# Mutations in a minibinder against a PadR-domain protein

The site on this target, a Paenibacillaceae protein containing a PadR transcription regulator N-terminal domain, posed a problem of mixed chemistry. Its largely helical surface set leucines and aromatic rings among charged and amide side chains, so a binder had to cover hydrophobic patches while accommodating their polar neighbors. All structures and binding effects described here were computed, and none was measured.

Target sequence: MDIEVLILAQLMKGSKHGYEIKKNIIFVMSNDKIVNNNSLYPKLKLFEKRGWVIKKTEMQENRPKRYVYSITAEGEERFHICLNEFSLETIRIDNEWSIRLAYYELLDQEARQRLLDYRETYMKEKLEHLQQLSLVVGNGEDLDYSEELYFYTRSMVLHELELIHELSHKLDALDMH

Starting binder, 77 residues: MTLEELAEELLEELKNAKADKKLAQKVESQLREYLEESGESIEETIEGLFEIRKGRDKRERGNILYIIGMLDIIKFQ

Backbone model:
Amino acid sequence: MDIEVLILAQLMKGSKHGYEIKKNIIFVMSNDKIVNNNSLYPKLKLFEKRGWVIKKTEMQENRPKRYVYSITAEGEERFHICLNEFSLETIRIDNEWSIRLAYYELLDQEARQRLLDYRETYMKEKLEHLQQLSLVVGNGEDLDYSEELYFYTRSMVLHELELIHELSHKLDALDMH
Amino acid sequence: MTLEELAEELLEELKNAKADKKLAQKVESQLREYLEESGESIEETIEGLFEIRKGRDKRERGNILYIIGMLDIIKFQ
Repeated sequence: MDIEVLILAQLMKGSKHGYEIKKNIIFVMSNDKIVNNNSLYPKLKLFEKRGWVIKKTEMQENRPKRYVYSITAEGEERFHICLNEFSLETIRIDNEWSIRLAYYELLDQEARQRLLDYRETYMKEKLEHLQQLSLVVGNGEDLDYSEELYFYTRSMVLHELELIHELSHKLDALDMH
Repeated sequence: MTLEELAEELLEELKNAKADKKLAQKVESQLREYLEESGESIEETIEGLFEIRKGRDKRERGNILYIIGMLDIIKFQ
């Protein structure tokens, strides 16, 4: 999973310490496994090397030095490319879908349409698979498949499709102008 | 035709069936015809199928979920 978008998104809103970037990503994504110091700081070092981020030392009385990170113009361009350029296969990954939802208002309108179309395709594939699975389980195929997982999966897929339809209607209304 | 009568017809067709496009097209056609003739919403029909599903054996419970799954697909076409 690529956390570049998440890091750059935090710096689009202003300069931040590394611990602030990490804390904010965990909060936004509701996922304390999505980033840690061993994944964050190597990425920040890479971004500095690439000219996407500038690191400055902040001096503090009687405490270890702290680094403040700021995004560059090149980093802003990288953020927009990473956010708006994605394949169908990328959007099948739940976290990549969630990242684009988190920053949905920053997507180009064309990219919003592609995002919704790609995720809808995947969700419809899951509905068809789930329907086929219910027939296989019903007709006595010996698969360990619980009704709890079936209903959990169905609920999640139907909810995503409802959201996709709502967002698609909003996007169509904008095109009426 | 009542929803219970349709369910019995579909369960007979689903018995020992394999999931393929021909089966899916047939089940879809029968469900669309029922919805048109009855005037029920997809949601009402799904609720009715969950009621019919209660107390059924493993095979029929699974096969009724196949029918419900087709209605889910129809809803989002």

Each design carried one mutation and was compared with the template, meaning the best binder up to that point, initially the starting sequence.

Design 1. Introducing p.Asp72Gln was predicted to weaken binding greatly. In binder helix 4, Asp72 had lain against target Leu127 and Leu158 and formed a salt bridge with Arg154. Glutamine kept both leucine contacts but lost the bridge, and binder Phe76 lost contact with target Glu162. The missing charge was a likely cause.

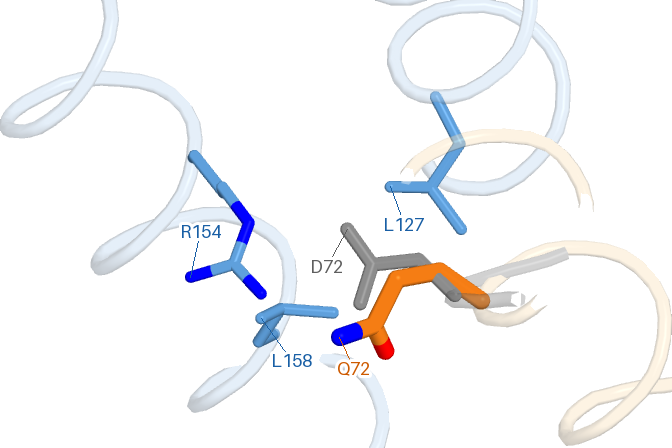
The p.Asp72Gln site with target Leu127, Arg154 and Leu158, showing the old side chain in gray, the new in orange and target residues in blue. Each close-up shows one of several predicted models, with close polar atoms joined by dashes; some don't hold up in repeat predictions, and the text doesn't count them.

Design 2. For p.Arg53Leu, the predicted effect on binding was neutral. Arg53, in binder helix 3, had paired with target Glu147, whereas leucine only grazed Phe151. The bridge appeared dispensable, perhaps because binder Arg61 also paired with Glu147. The template was kept.

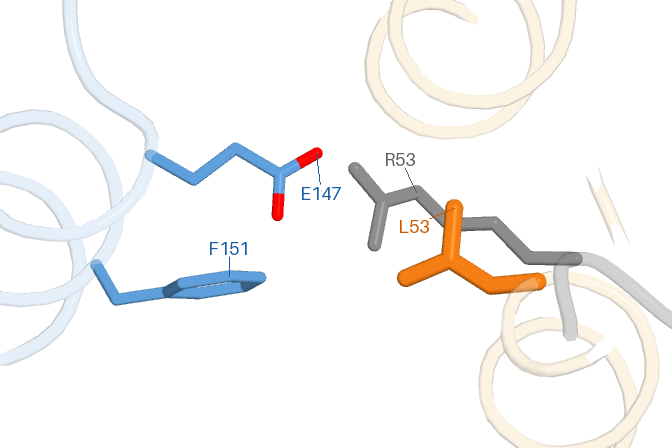
The p.Arg53Leu site with target Glu147 and Phe151.

Design 3. With p.Asp72Ser, the modelled interface was far worse than the template's. Serine offered target Arg154 a hydrogen bond in place of the salt bridge and no longer packed against either leucine. Binder Tyr66, Met70 and Ile73 also lost contacts. A small, neutral partner for the arginine seemed insufficient.

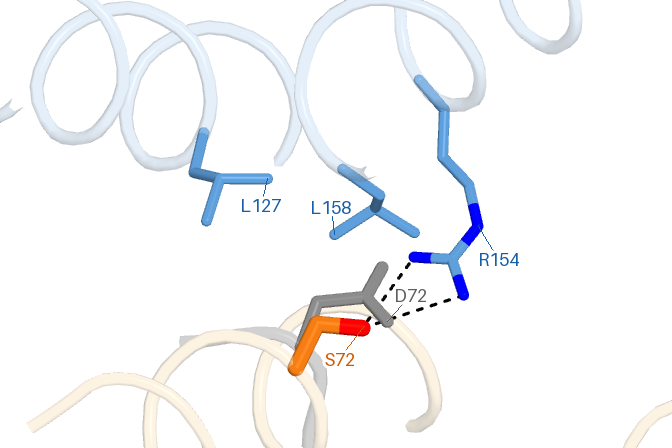
The p.Asp72Ser site with target Leu127, Arg154 and Leu158.

Design 4. Introducing p.Lys18Tyr was expected to weaken binding. Both side chains at this binder loop position only brushed target Leu135. However, binder Leu14 lost its packing on Leu135, and the backbones of Leu14 and Ala17 lost their hydrogen bonds to target Asn139. The ring may have shifted the loop, and a new contact between binder Lys58 and target Gly138 did not compensate.

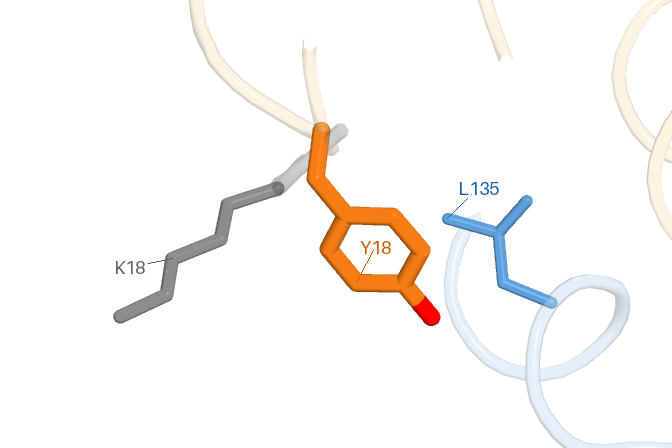
The p.Lys18Tyr site with target Leu135.

Design 5. The computed verdict on p.Lys75Arg was neutral. Either residue in binder helix 4 formed a salt bridge with target Glu162, consistent with an exchange that preserved charge. The template was unchanged.

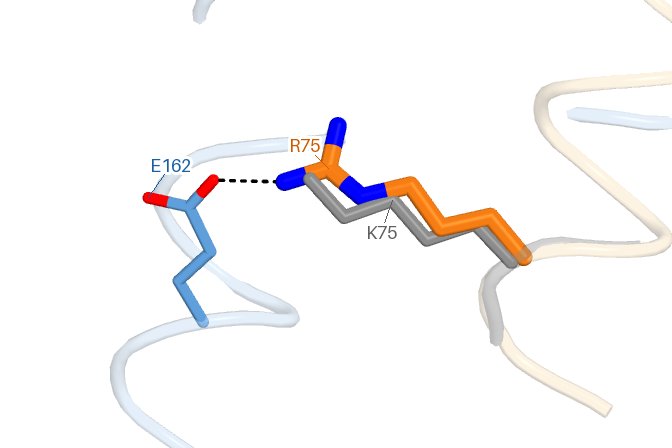
The p.Lys75Arg site with target Glu162.

Design 6. With p.Asn16Gly, the predicted interface was better than the template's. This binder loop residue bonded to target Asn139 through its backbone both before and after, while binder Ile73 lost contact with target Gln131. The contacts did not explain the gain, though glycine may have eased a strained backbone conformation. This design became the template.

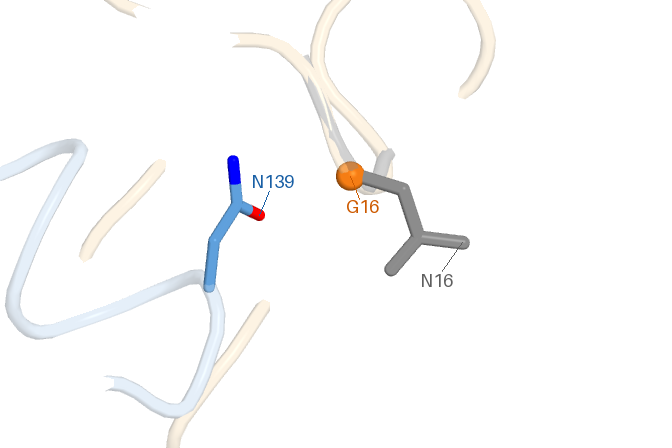
The p.Asn16Gly site with target Asn139.

Design 7. Introducing p.Leu23Ala was predicted to weaken binding. Leu23, in binder helix 2, had made only marginal contact with target Leu135, and alanine made no steady contact. Binder Leu14 came away from Leu135, and both Leu14 and Gly16 lost their bonds to target Asn139, although binder Arg59 gained a backbone bond with target Gly138. Leu23 probably helped hold the neighboring loop in position.

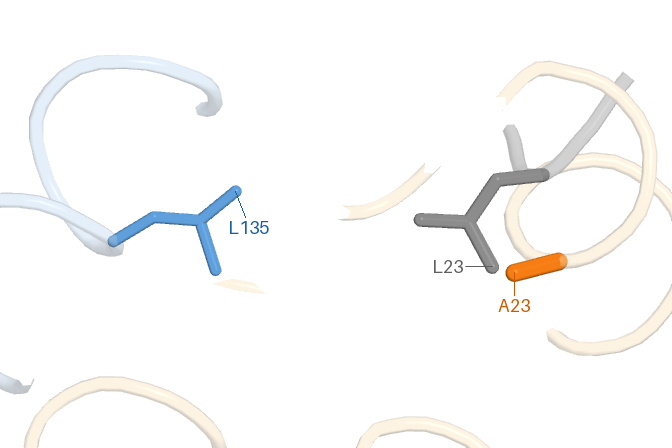
The p.Leu23Ala site with target Leu135.

Design 8. For p.Leu14Gly, the prediction was unfavorable. In binder helix 1, Leu14 had rested on target Leu135 and bonded through its backbone to Asn139. Glycine did neither, and binder Gly16 and Ala17 also lost their Asn139 bonds. Binder Ala19 moved from target Gln132 to Leu135, and Lys58 reached target Gly138. The leucine appeared to anchor the whole segment.

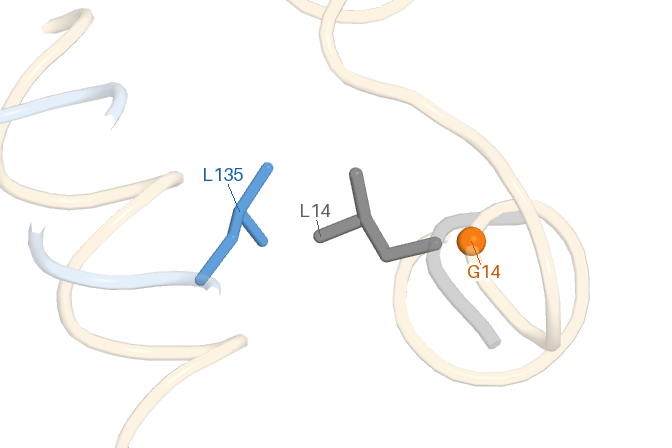
The p.Leu14Gly site with target Leu135.

Design 9. With p.Gly62Phe, the modelled interface improved on the template's. Gly62, in binder helix 4, had lain only loosely against target Ser134, Leu135 and Gly138. Phenylalanine packed against Ser134, Val137, Gly138, Tyr145 and Glu147, apparently filling vacant space between a target helix and loop. Binder Arg53 also gained contact with target Phe151, and Ile73 regained Gln131. This design, which retained Gly16, became the template.

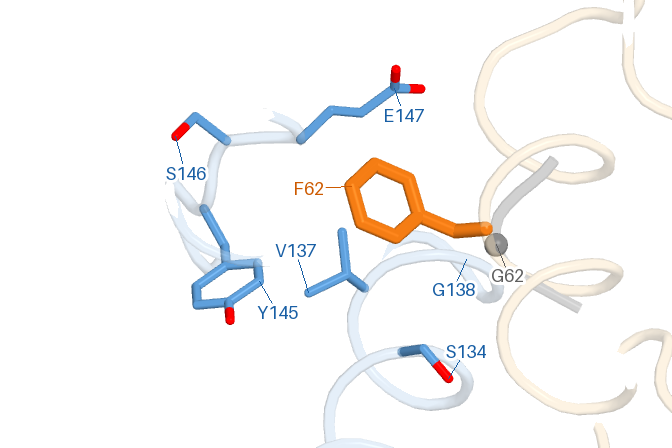
The p.Gly62Phe site with target Ser134, Val137, Gly138, Tyr145, Ser146 and Glu147.

Design 10. Introducing p.Arg53Met was expected to leave binding about the same. Methionine gave up the arginine's contacts with target Glu147 and Phe151. Elsewhere, binder Lys58 and Leu65 gained hydrogen bonds to target Tyr145 and Tyr150, while binder Asn63 lost its bond to Asn139 and Lys75 its bridge to Glu162. As with leucine, removing this charge seemed to cost little, and the template stood.

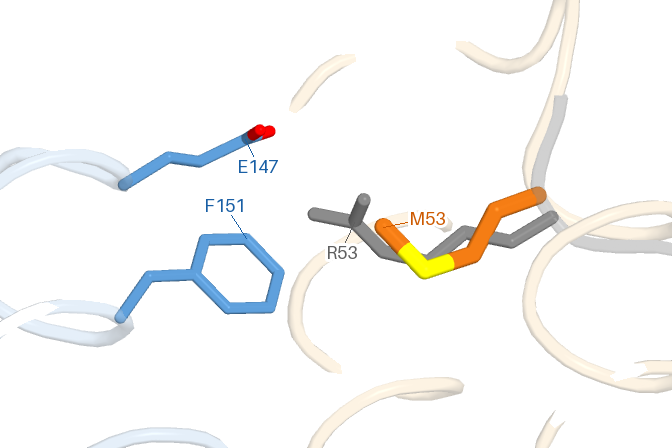
The p.Arg53Met site with target Glu147 and Phe151.

Design 11. The computed verdict on p.Asp72Trp was strongly unfavorable. Tryptophan lay against target Arg154 and Leu158 but lost the salt bridge and the Leu127 contact. Binder Asn63 and Lys75 also lost their polar partners. Amide, hydroxyl and aromatic replacements had all fared much worse than aspartate, which pointed to a need for negative charge beside Arg154.

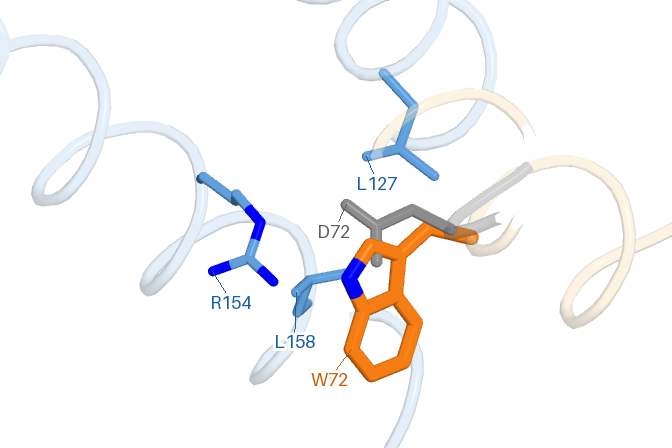
The p.Asp72Trp site with target Leu127, Arg154 and Leu158.

Design 12. With p.Ile73Tyr, the predicted interface was worse than the template's. Ile73, in binder helix 4, had fitted against target Leu127, Glu128 and Gln131, whereas tyrosine held no steady contact. Binder Leu65 gained a backbone bond to target Tyr150, and Arg53 left Phe151. The long, flat ring probably could not occupy the space that suited a compact, branched side chain.

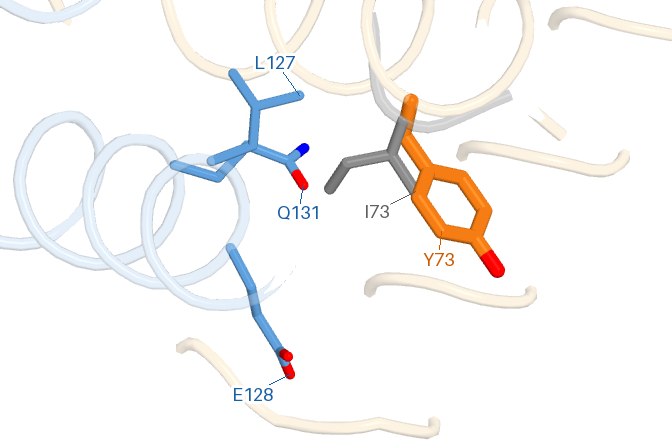
The p.Ile73Tyr site with target Leu127, Glu128 and Gln131.

Design 13. Introducing p.Phe76Tyr was predicted to change binding little. Near the end of binder helix 4, tyrosine preserved the backbone bond to target Lys124 and the packing on Leu158, Leu161 and Glu162. It added contact with His165 and a hydrogen bond to Glu162, which may have merely replaced bonds to water. The template kept phenylalanine.

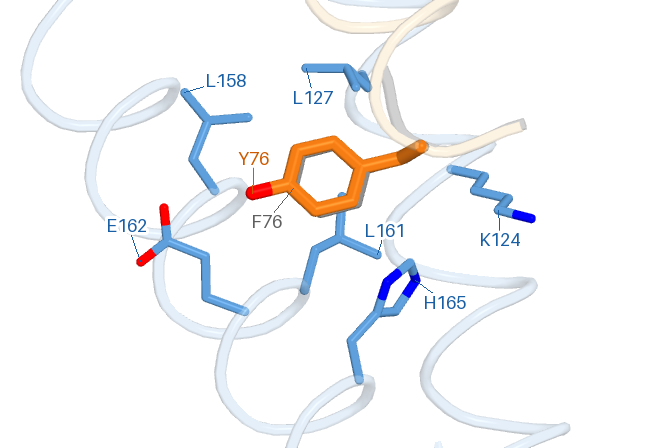
The p.Phe76Tyr site with target Lys124, Leu127, Leu158, Leu161, Glu162 and His165.

Design 14. For p.Lys75Phe, the predicted effect was neutral. The binder lost its salt bridge with target Glu162, and the ring found no lasting partner. Together with the arginine result, this suggested that position 75 contributed little. The template was retained.

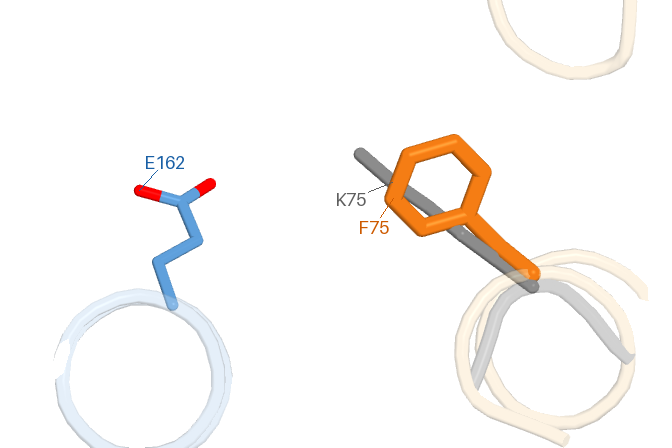
The p.Lys75Phe site with target Glu162.

Design 15. With p.Phe62Asp, the modelled interface was worse than the template's. Aspartate kept only the contact with target Gly138 and brought a negative charge close to Glu147. Binder Arg53 lost its packing on target Phe151, and Asn63 its bond to Asn139. Lost packing and charge repulsion probably both contributed.

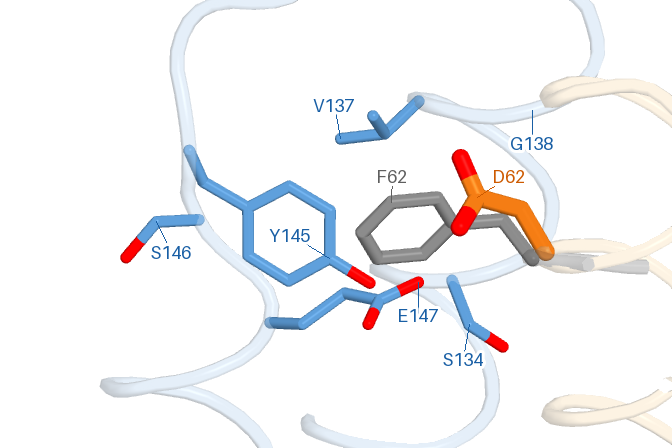
The p.Phe62Asp site with target Ser134, Val137, Gly138, Tyr145, Ser146 and Glu147.

Design 9, carrying p.Asn16Gly and p.Gly62Phe, was the best overall. Its interface was modelled with confidence and was predicted to be far better than that of the starting binder.

Final sequence: MTLEELAEELLEELKGAKADKKLAQKVESQLREYLEESGESIEETIEGLFEIRKGRDKRERFNILYIIGMLDIIKFQ

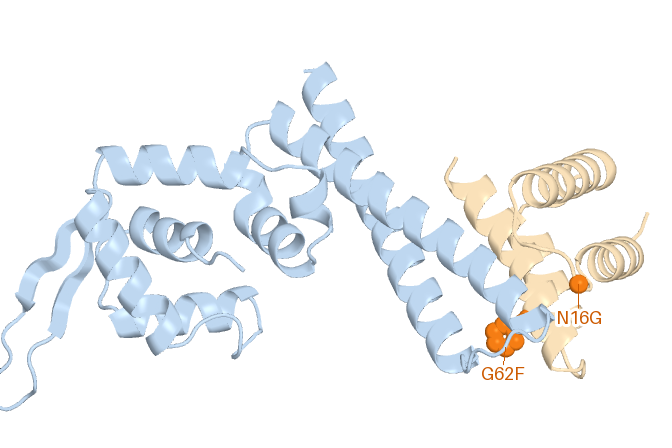
The final complex, with the target in pale blue, the binder in pale orange and the side chains that differ from the start as orange spheres.

The predictions favored a binder whose helix 4 presented aspartate at position 72 to target Arg154, phenylalanine at 62 to the surface around Val137 and Tyr145, and isoleucine at 73 beside Leu127. Either phenylalanine or tyrosine suited position 76. Binder Phe50, Leu65 and Tyr66 also packed against the target but were never varied.

At target Leu135 and Asn139, the models preferred binder Leu14, Gly16, Lys18 and Leu23, probably because they positioned the backbone for hydrogen bonding. The salt bridges from binder positions 53 and 75 were individually expendable. The changes to avoid, on these predictions, were removing the charge at 72, placing an acid at 62, shrinking the leucines at 14 or 23, and putting tyrosine at 18 or 73.